# Nanobody mutations against an archaeal TRASH domain protein

Target, a TRASH domain-containing protein from Archaea: MTETLGLLVFEDENDVPKFTEDFNFTISREGYLTRDNEPIVCSCCNLVLKPKNLGAILPGSEVFYCADETCLADYVSEYLEK

Starting nanobody, numbered sequentially along the chain: QVQLVESGGGLVQAGGSLRLSCAVSGRTLDHAAVGWFRQAPGKEREFVATIWWDVDFTLYADSVKGRFTISRDTAKNMVFLQMNSLKIEDTALYYCAVAFRRPGGSFRDAELYDYWGQGTQVTVSS

Structure prediction before any mutation:
Amino acid sequence: MTETLGLLVFEDENDVPKFTEDFNFTISREGYLTRDNEPIVCSCCNLVLKPKNLGAILPGSEVFYCADETCLADYVSEYLEK
Amino acid sequence: QVQLVESGGGLVQAGGSLRLSCAVSGRTLDHAAVGWFRQAPGKEREFVATIWWDVDFTLYADSVKGRFTISRDTAKNMVFLQMNSLKIEDTALYYCAVAFRRPGGSFRDAELYDYWGQGTQVTVSS
Repeated sequence: MTETLGLLVFEDENDVPKFTEDFNFTISREGYLTRDNEPIVCSCCNLVLKPKNLGAILPGSEVFYCADETCLADYVSEYLEK
Repeated sequence: QVQLVESGGGLVQAGGSLRLSCAVSGRTLDHAAVGWFRQAPGKEREFVATIWWDVDFTLYADSVKGRFTISRDTAKNMVFLQMNSLKIEDTALYYCAVAFRRPGGSFRDAELYDYWGQGTQVTVSS
């Protein structure tokens, strides 16, 4: 993973389980990211997240994005000044 | 235009079963969550169950776990609620609802859901 524009970006699905404690989520038996027995979804498009489709997490928040470039562009427009 | 139409309500004796259906039209359900809520007279609307369209993920209120099962038929754009071991306390108007694009929040909260049906009455008698 790498850090870009304040995001923690995931390029390898095998890195995702390493951050379950840091971002307070669990990976269910079926492979979904969950918190409080609810799925974690992309803040842009509502896609239910798995390690394979997780694109980025905004540290210090509950904001997760799928790997779709359109959804990461939504982060730039909504959370960054420009 | 998104429309949700519930059916399958009725009068049933305690301990009995009913199956509710919700037909969703007007929009594809990609990434949608479809839920059931209920409202008894004089009470606030409460969460019952939700199913995600893209994945086999389901969520239930504690009061219905083990008795109710939510399911979907993706080919027909339908969601079902199988209600077993019905209790008098299950008497309510049952609504289906759909949520699209929601950053954050809980799917147990009615405010997350964008479109609602008119409801189907379930009455459980002793």

All structures and binding changes here are computed predictions, not experimental observations.

## Trp52Met/Val55Met/Phe57Met

Q: Can methionines replace these hydrophobic CDR2 residues?

A: The variant is predicted to bind worse and has no reliable pose. The original side chains together cover target Tyr32, Thr34, Pro39 and Val48, a patch that flexible methionines may fit less well.

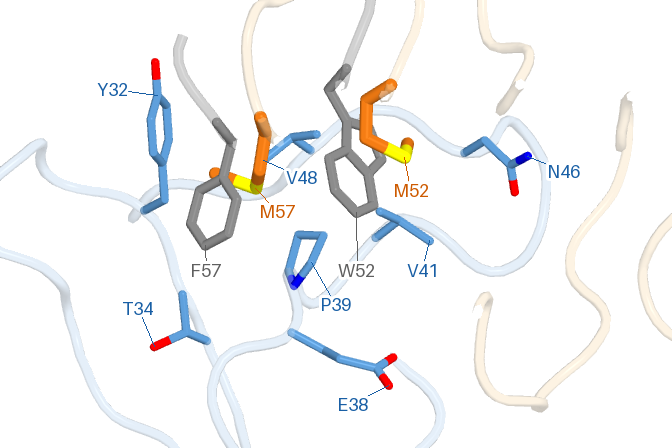
Phe57Met and Trp52Met near target Tyr32, Pro39 and Val48, with old side chains gray, new ones orange and target residues blue. The close-ups each come from a single predicted structure, whose polar contacts are dashed; the description keeps to bonds found in a majority of the models.

## Ala33Pro/Arg101Lys/Leu112Ser

Q: What follows from changing CDR1 and CDR3 together?

A: The mutations are predicted to be tolerated, without clear gain. Lys101 forms salt bridges with target Asp74 and Glu78, and Pro33 meets target Asn46. Backbone hydrogen bonding to Asn46 shifts from binder His31 to Ala99 and Phe100, so gains and losses may cancel. The starting design remains the incumbent.

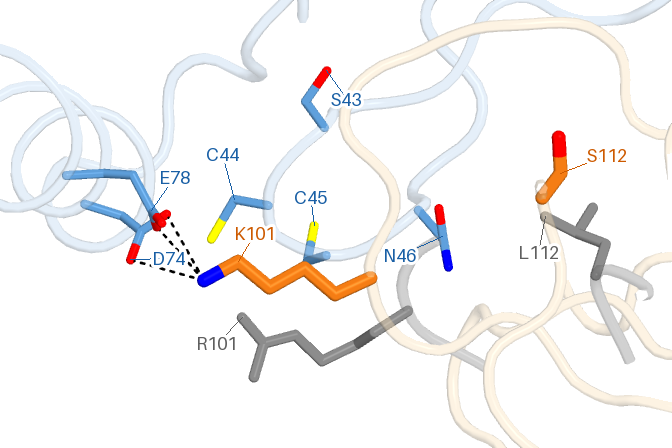
Arg101Lys and Leu112Ser, shown with target Asn46, Asp74 and Glu78.

## Val55Ile/Gly104Tyr

Q: Does added bulk in CDR2 and CDR3 help?

A: This pair is predicted to impair binding. Val55 rests against target Tyr32 and Val48, while Gly104 has no lasting contact. The variant's placement is too uncertain to show which mutation matters.

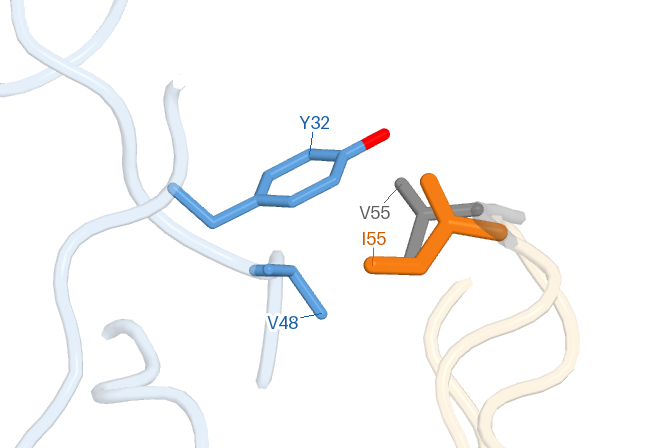
Val55Ile beside target Tyr32 and Val48.

## Val34Ile/Val55Ile

Q: What if Val55Ile accompanies a CDR1 mutation instead?

A: By the model, binding is less likely, and the pose is unresolved. Binder Val34 has no steady target contact. Val55Ile is common to both setbacks, but neither isolates it.

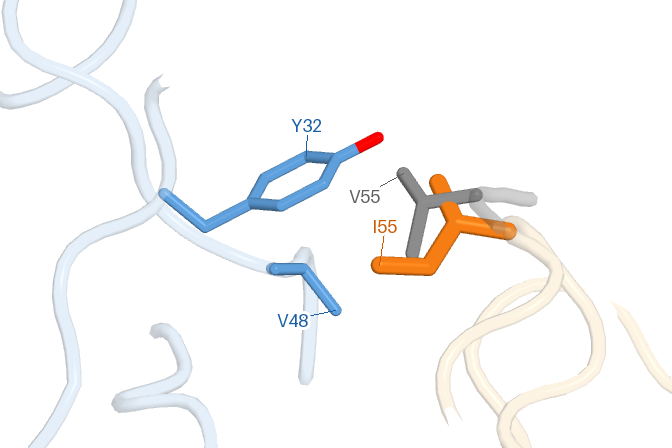
Val55Ile with target Tyr32 and Val48.

## Thr28Asn/Arg102Lys/Pro103Arg

Q: How does a more positive CDR3 fare alongside a CDR1 change?

A: It is predicted to bind better and becomes the incumbent. Pro103 lay against target Ser43, whereas Arg103 forms salt bridges with the target's helical Asp74 and Glu78. Binder Arg101 also engages Asp74. Lys102 firms up a marginal contact with target Val41 and hydrogen-bonds through its backbone to Asn46, while binder Asn28 stays clear. Charge complementarity plausibly contributes.

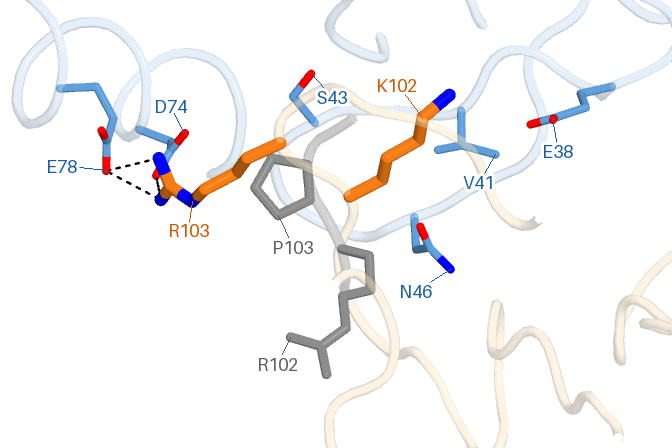
Arg102Lys and Pro103Arg near target Val41, Asn46, Asp74 and Glu78.

## Asp56Thr/Lys102Thr

Q: Can threonine replace charged residues in CDR2 and CDR3?

A: The pair is predicted to be very damaging, leaving no dependable pose. Asp56 only grazes target Tyr32, but Lys102 engages target Val41 and Asn46. A short, branched threonine may not reproduce that fit.

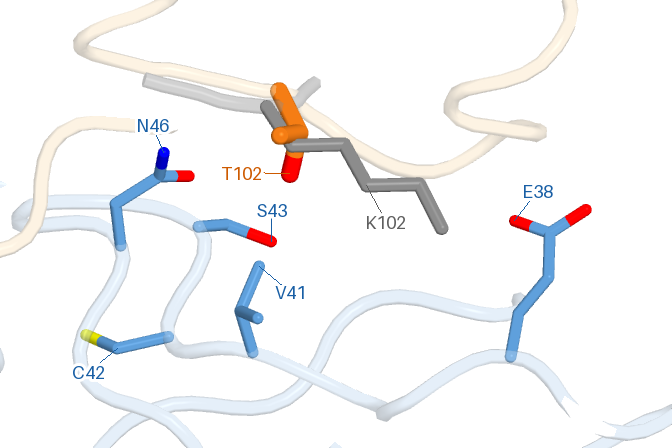
Lys102Thr near target Val41 and Asn46.

## Arg101Leu/Phe107Leu

Q: Do leucines suit these CDR3 positions?

A: They are predicted to destabilize the complex greatly, and no pose is convincing. Leucine cannot supply Arg101's salt bridge to target Asp74 or its hydrogen bond to the Ser43 backbone. It also lacks the ring that Phe107 sets against target Glu38 and Val41.

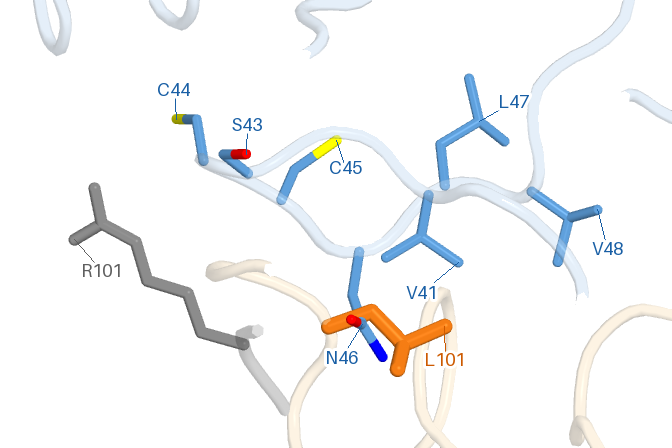
Arg101Leu, overlaid on the earlier design's pose, near target Ser43 and Cys44.

## Leu59Glu/Ala99His

Q: What do an acid in CDR2 and a histidine in CDR3 do?

A: The variant is far less likely to bind, by the model, and cannot be placed reliably. Leu59 lies against target Glu38, which could repel a glutamate. Histidine also adds bulk where Ala99 skims target Asn46.

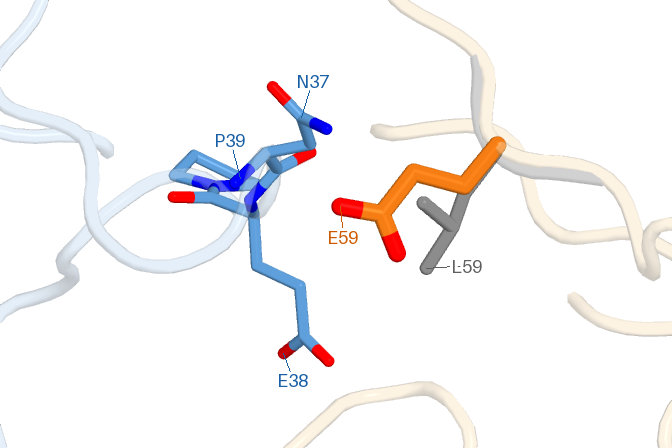
Leu59Glu, overlaid on the earlier design's pose, beside target Glu38.

## Phe57Asp/Arg103Gln

Q: How does the nanobody respond to trading a CDR2 ring and a CDR3 charge?

A: It is predicted to bind much worse, with no settled pose. Phe57 covers target Tyr32, Thr34 and Asn37 through Pro39, where aspartate would put like charge near Glu38. Neutral glutamine cannot keep Arg103's salt bridges. Either loss could matter.

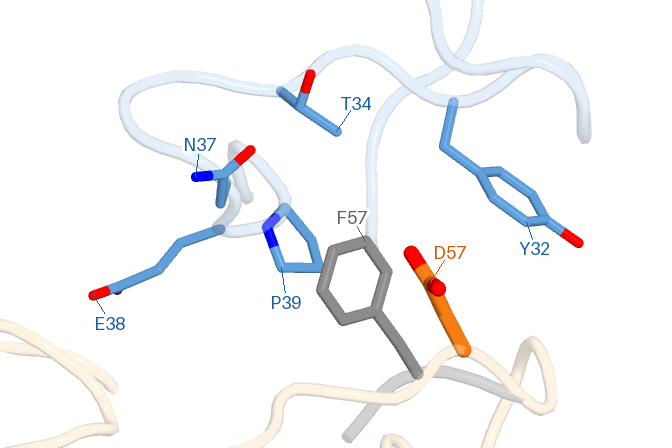
Phe57Asp near target Tyr32, Glu38 and Pro39.

## Leu59Phe/Gly105Asn

Q: Is there room for larger residues at these CDR2 and CDR3 sites?

A: The combination is predicted to impair binding, and its pose is uncertain. Phenylalanine might crowd target Glu38, or asparagine might constrain the loop where Gly105 brushes target Glu62.

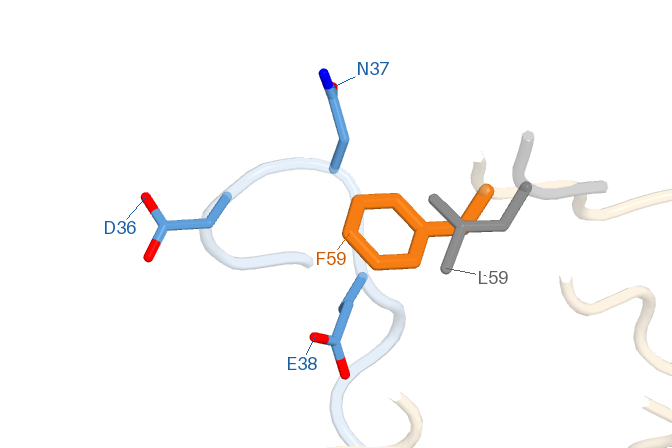
Leu59Phe beside target Asn37 and Glu38.

## Phe57His/Gly105Ser/Arg108Leu

Q: What happens with a polar CDR2 ring and an altered CDR3?

A: These mutations are predicted to be tolerated, about level with the incumbent, which stays. His57 keeps part of phenylalanine's packing and adds hydrogen bonds to target Tyr32 and the Asn37 backbone. That may offset losing Arg108's salt bridge to target Glu38. Ser105 makes no lasting contact.

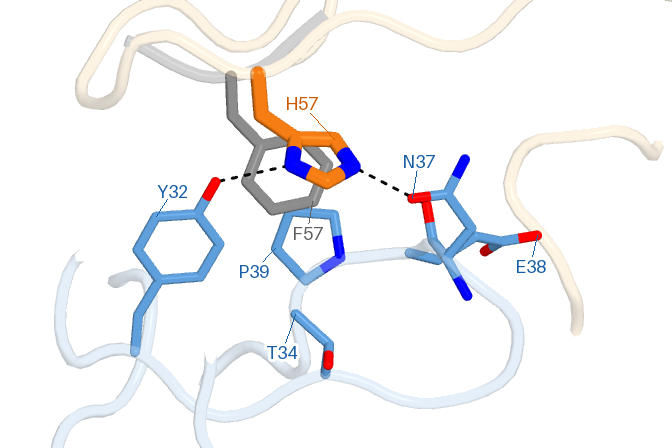
Phe57His near target Tyr32, Asn37 and Pro39.

## Leu59Gln/Phe100Val/Gly105Pro

Q: Can CDR2 take a glutamine while CDR3 takes valine and proline?

A: The set is predicted to be severely damaging, with no trustworthy pose. Glutamine makes the contact with target Glu38 polar, and proline restricts the CDR3 backbone. Phe100 only skims target Cys45 and Asn46, so contacts alone do not settle the cause.

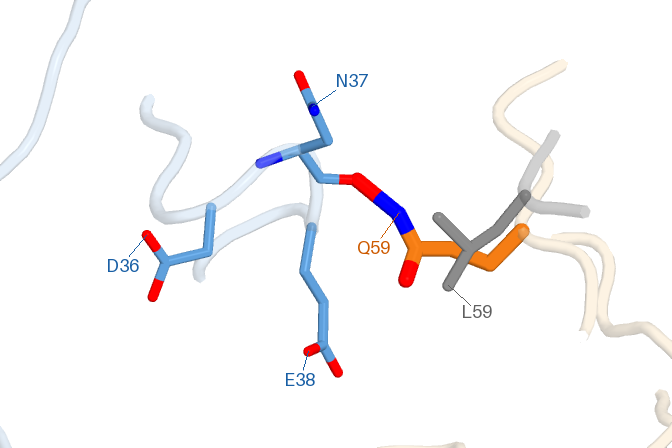
Leu59Gln beside target Asn37 and Glu38.

## Val55Ile/Phe57Trp/Leu112Val

Q: What comes of enlarging CDR2 side chains while trimming one in CDR3?

A: This variant is predicted to bind far better and becomes the incumbent. Trp57 extends the ring's coverage to target Ser28 and hydrogen-bonds to the Asn37 backbone. Ile55 adds target Pro39 to its Tyr32 and Val48 contacts, although binder Trp52 leaves Val48. Val112 stays off the target.

Fuller coverage of this patch is a likely explanation. Given its earlier setbacks, Val55Ile's effect seems to depend on accompanying mutations.

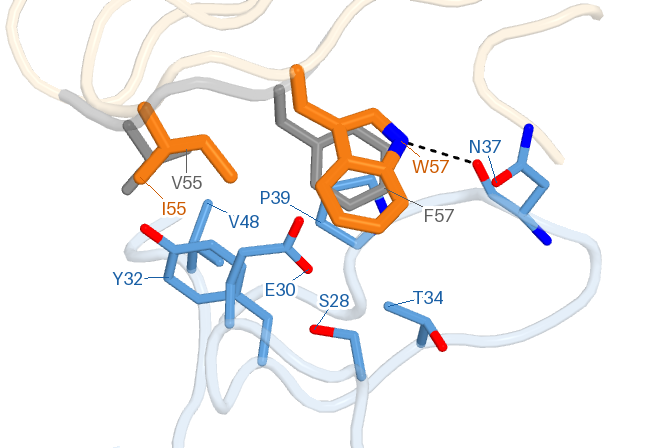
Phe57Trp and Val55Ile near target Ser28, Tyr32, Asn37, Pro39 and Val48.

## Gly104Tyr/Ala110Pro

Q: How does Gly104Tyr fare in this background, paired with a CDR3 proline?

A: The pair is predicted to be advantageous and is carried forward. Tyr104 reaches Val63 on a target strand, which glycine did not. Pro110 has no steady target contact but may stiffen the loop. Since Gly104Tyr previously appeared in a setback, context probably matters here too.

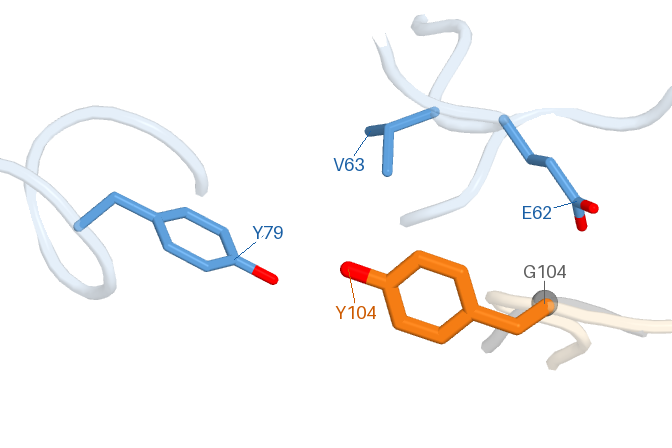
Gly104Tyr near target Glu62, Val63 and Tyr79.

## Ile55Val/Trp57Phe/Phe107Trp

Q: What if CDR2 reverts while CDR3 gains a tryptophan?

A: The variant is predicted to bind much worse. Trp107 adds packing and a hydrogen bond to target Pro39, but Val55 loses Pro39 and Phe57 loses target Ser28 and Asn37. Binder Arg103 also gives up its salt bridge to target Glu78. This supports the larger CDR2 pair, though Trp107 could share responsibility.

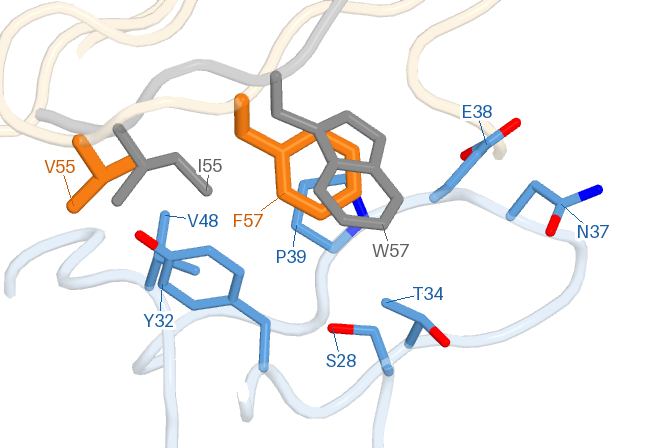
Trp57Phe and Ile55Val near target Ser28, Tyr32, Asn37 and Pro39.

## His31Ser/Arg101Glu

Q: What follows from a smaller CDR1 residue and a CDR3 charge reversal?

A: By the model, binding is far less likely, and no reliable pose emerges. Serine offers less surface than His31 to target Cys45, Asn46 and Leu47. Glutamate would probably repel target Asp74, Arg101's salt-bridge partner.

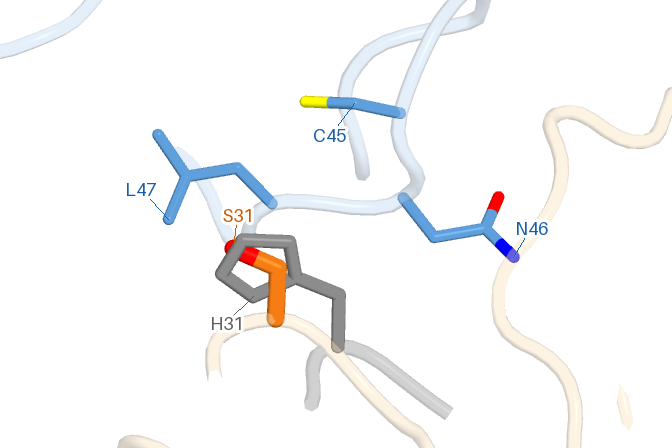
His31Ser beside target Cys45, Asn46 and Leu47.

## Tyr104Ile/Arg108Lys

Q: Is it enough to retain hydrophobicity and positive charge at these CDR3 sites?

A: The mutations are predicted to destabilize the complex. Ile104 loses target Val63. Lys108 only brushes target Glu38, lacking arginine's salt bridge and its hydrogen bond to the Asp36 backbone. Shape may matter, although the earlier tolerance of Arg108Leu suggests that arginine is not indispensable.

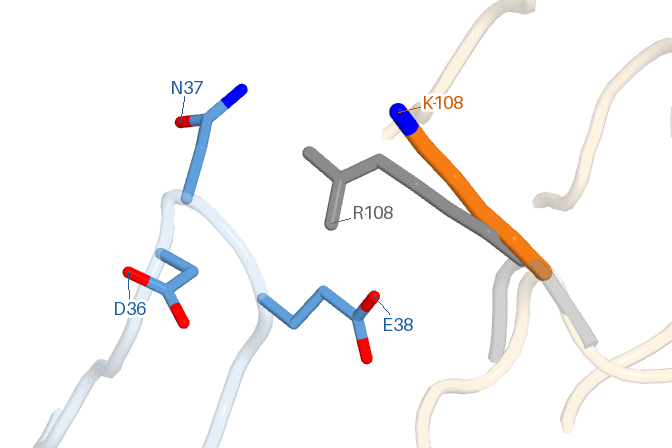
Arg108Lys near target Asp36 and Glu38.

## Lys102Arg/Arg103Pro/Tyr104Thr

Q: What if CDR3 regains its original Arg102 and Pro103, with threonine next door?

A: This is predicted to impair binding greatly. Arg102 makes only glancing contact with target Val41 and Asn46, and Thr104 with Val63. Pro103 loses the salt bridge to target Glu78 and the hydrogen bond to Tyr79. The whole segment appears to loosen.

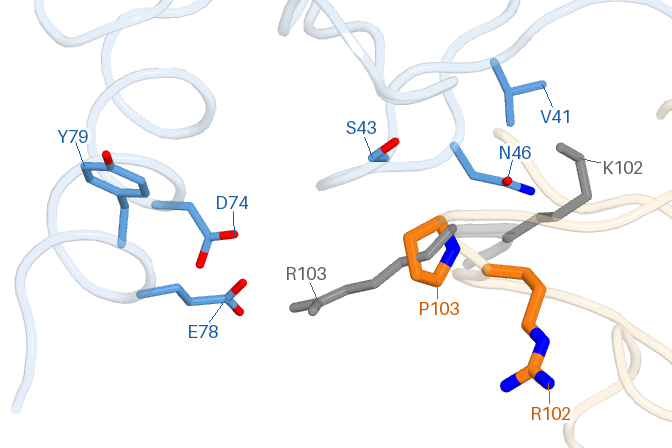
Lys102Arg and Arg103Pro near target Val41, Asn46, Glu78 and Tyr79.

## What the predictions favor

The best design carries Thr28Asn/Val55Ile/Phe57Trp/Arg102Lys/Pro103Arg/Gly104Tyr/Ala110Pro/Leu112Val. It is predicted to bind far better than the start, with a confidently modelled interface.

Final nanobody: QVQLVESGGGLVQAGGSLRLSCAVSGRNLDHAAVGWFRQAPGKEREFVATIWWDIDWTLYADSVKGRFTISRDTAKNMVFLQMNSLKIEDTALYYCAVAFRKRYGSFRDPEVYDYWGQGTQVTVSS

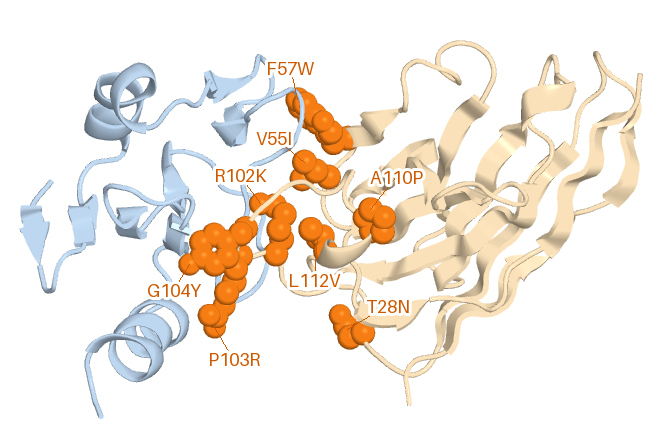
The final complex, with the target pale blue, the binder pale orange and side chains that differ from the start as orange spheres.

No mutation was tested alone, so these preferences are inferences. In CDR2, the predictions favor large hydrophobic residues over target Tyr32, Pro39 and Val48: Trp52, Ile55 and a ring at 57, preferably tryptophan, which can also hydrogen-bond. In CDR1, His31 covers target Cys45 through Leu47.

In CDR3, they favor positive side chains at 101 and 103 facing target Asp74 and Glu78, Lys102 against Val41 and Tyr104 against Val63. Binder Leu59, Ser106, Phe107 and Arg108 surround target Glu38.

The predictions argue against acids at binder positions 57, 59 and 101, methionines across the CDR2 patch, and shorter side chains at 102 and 103.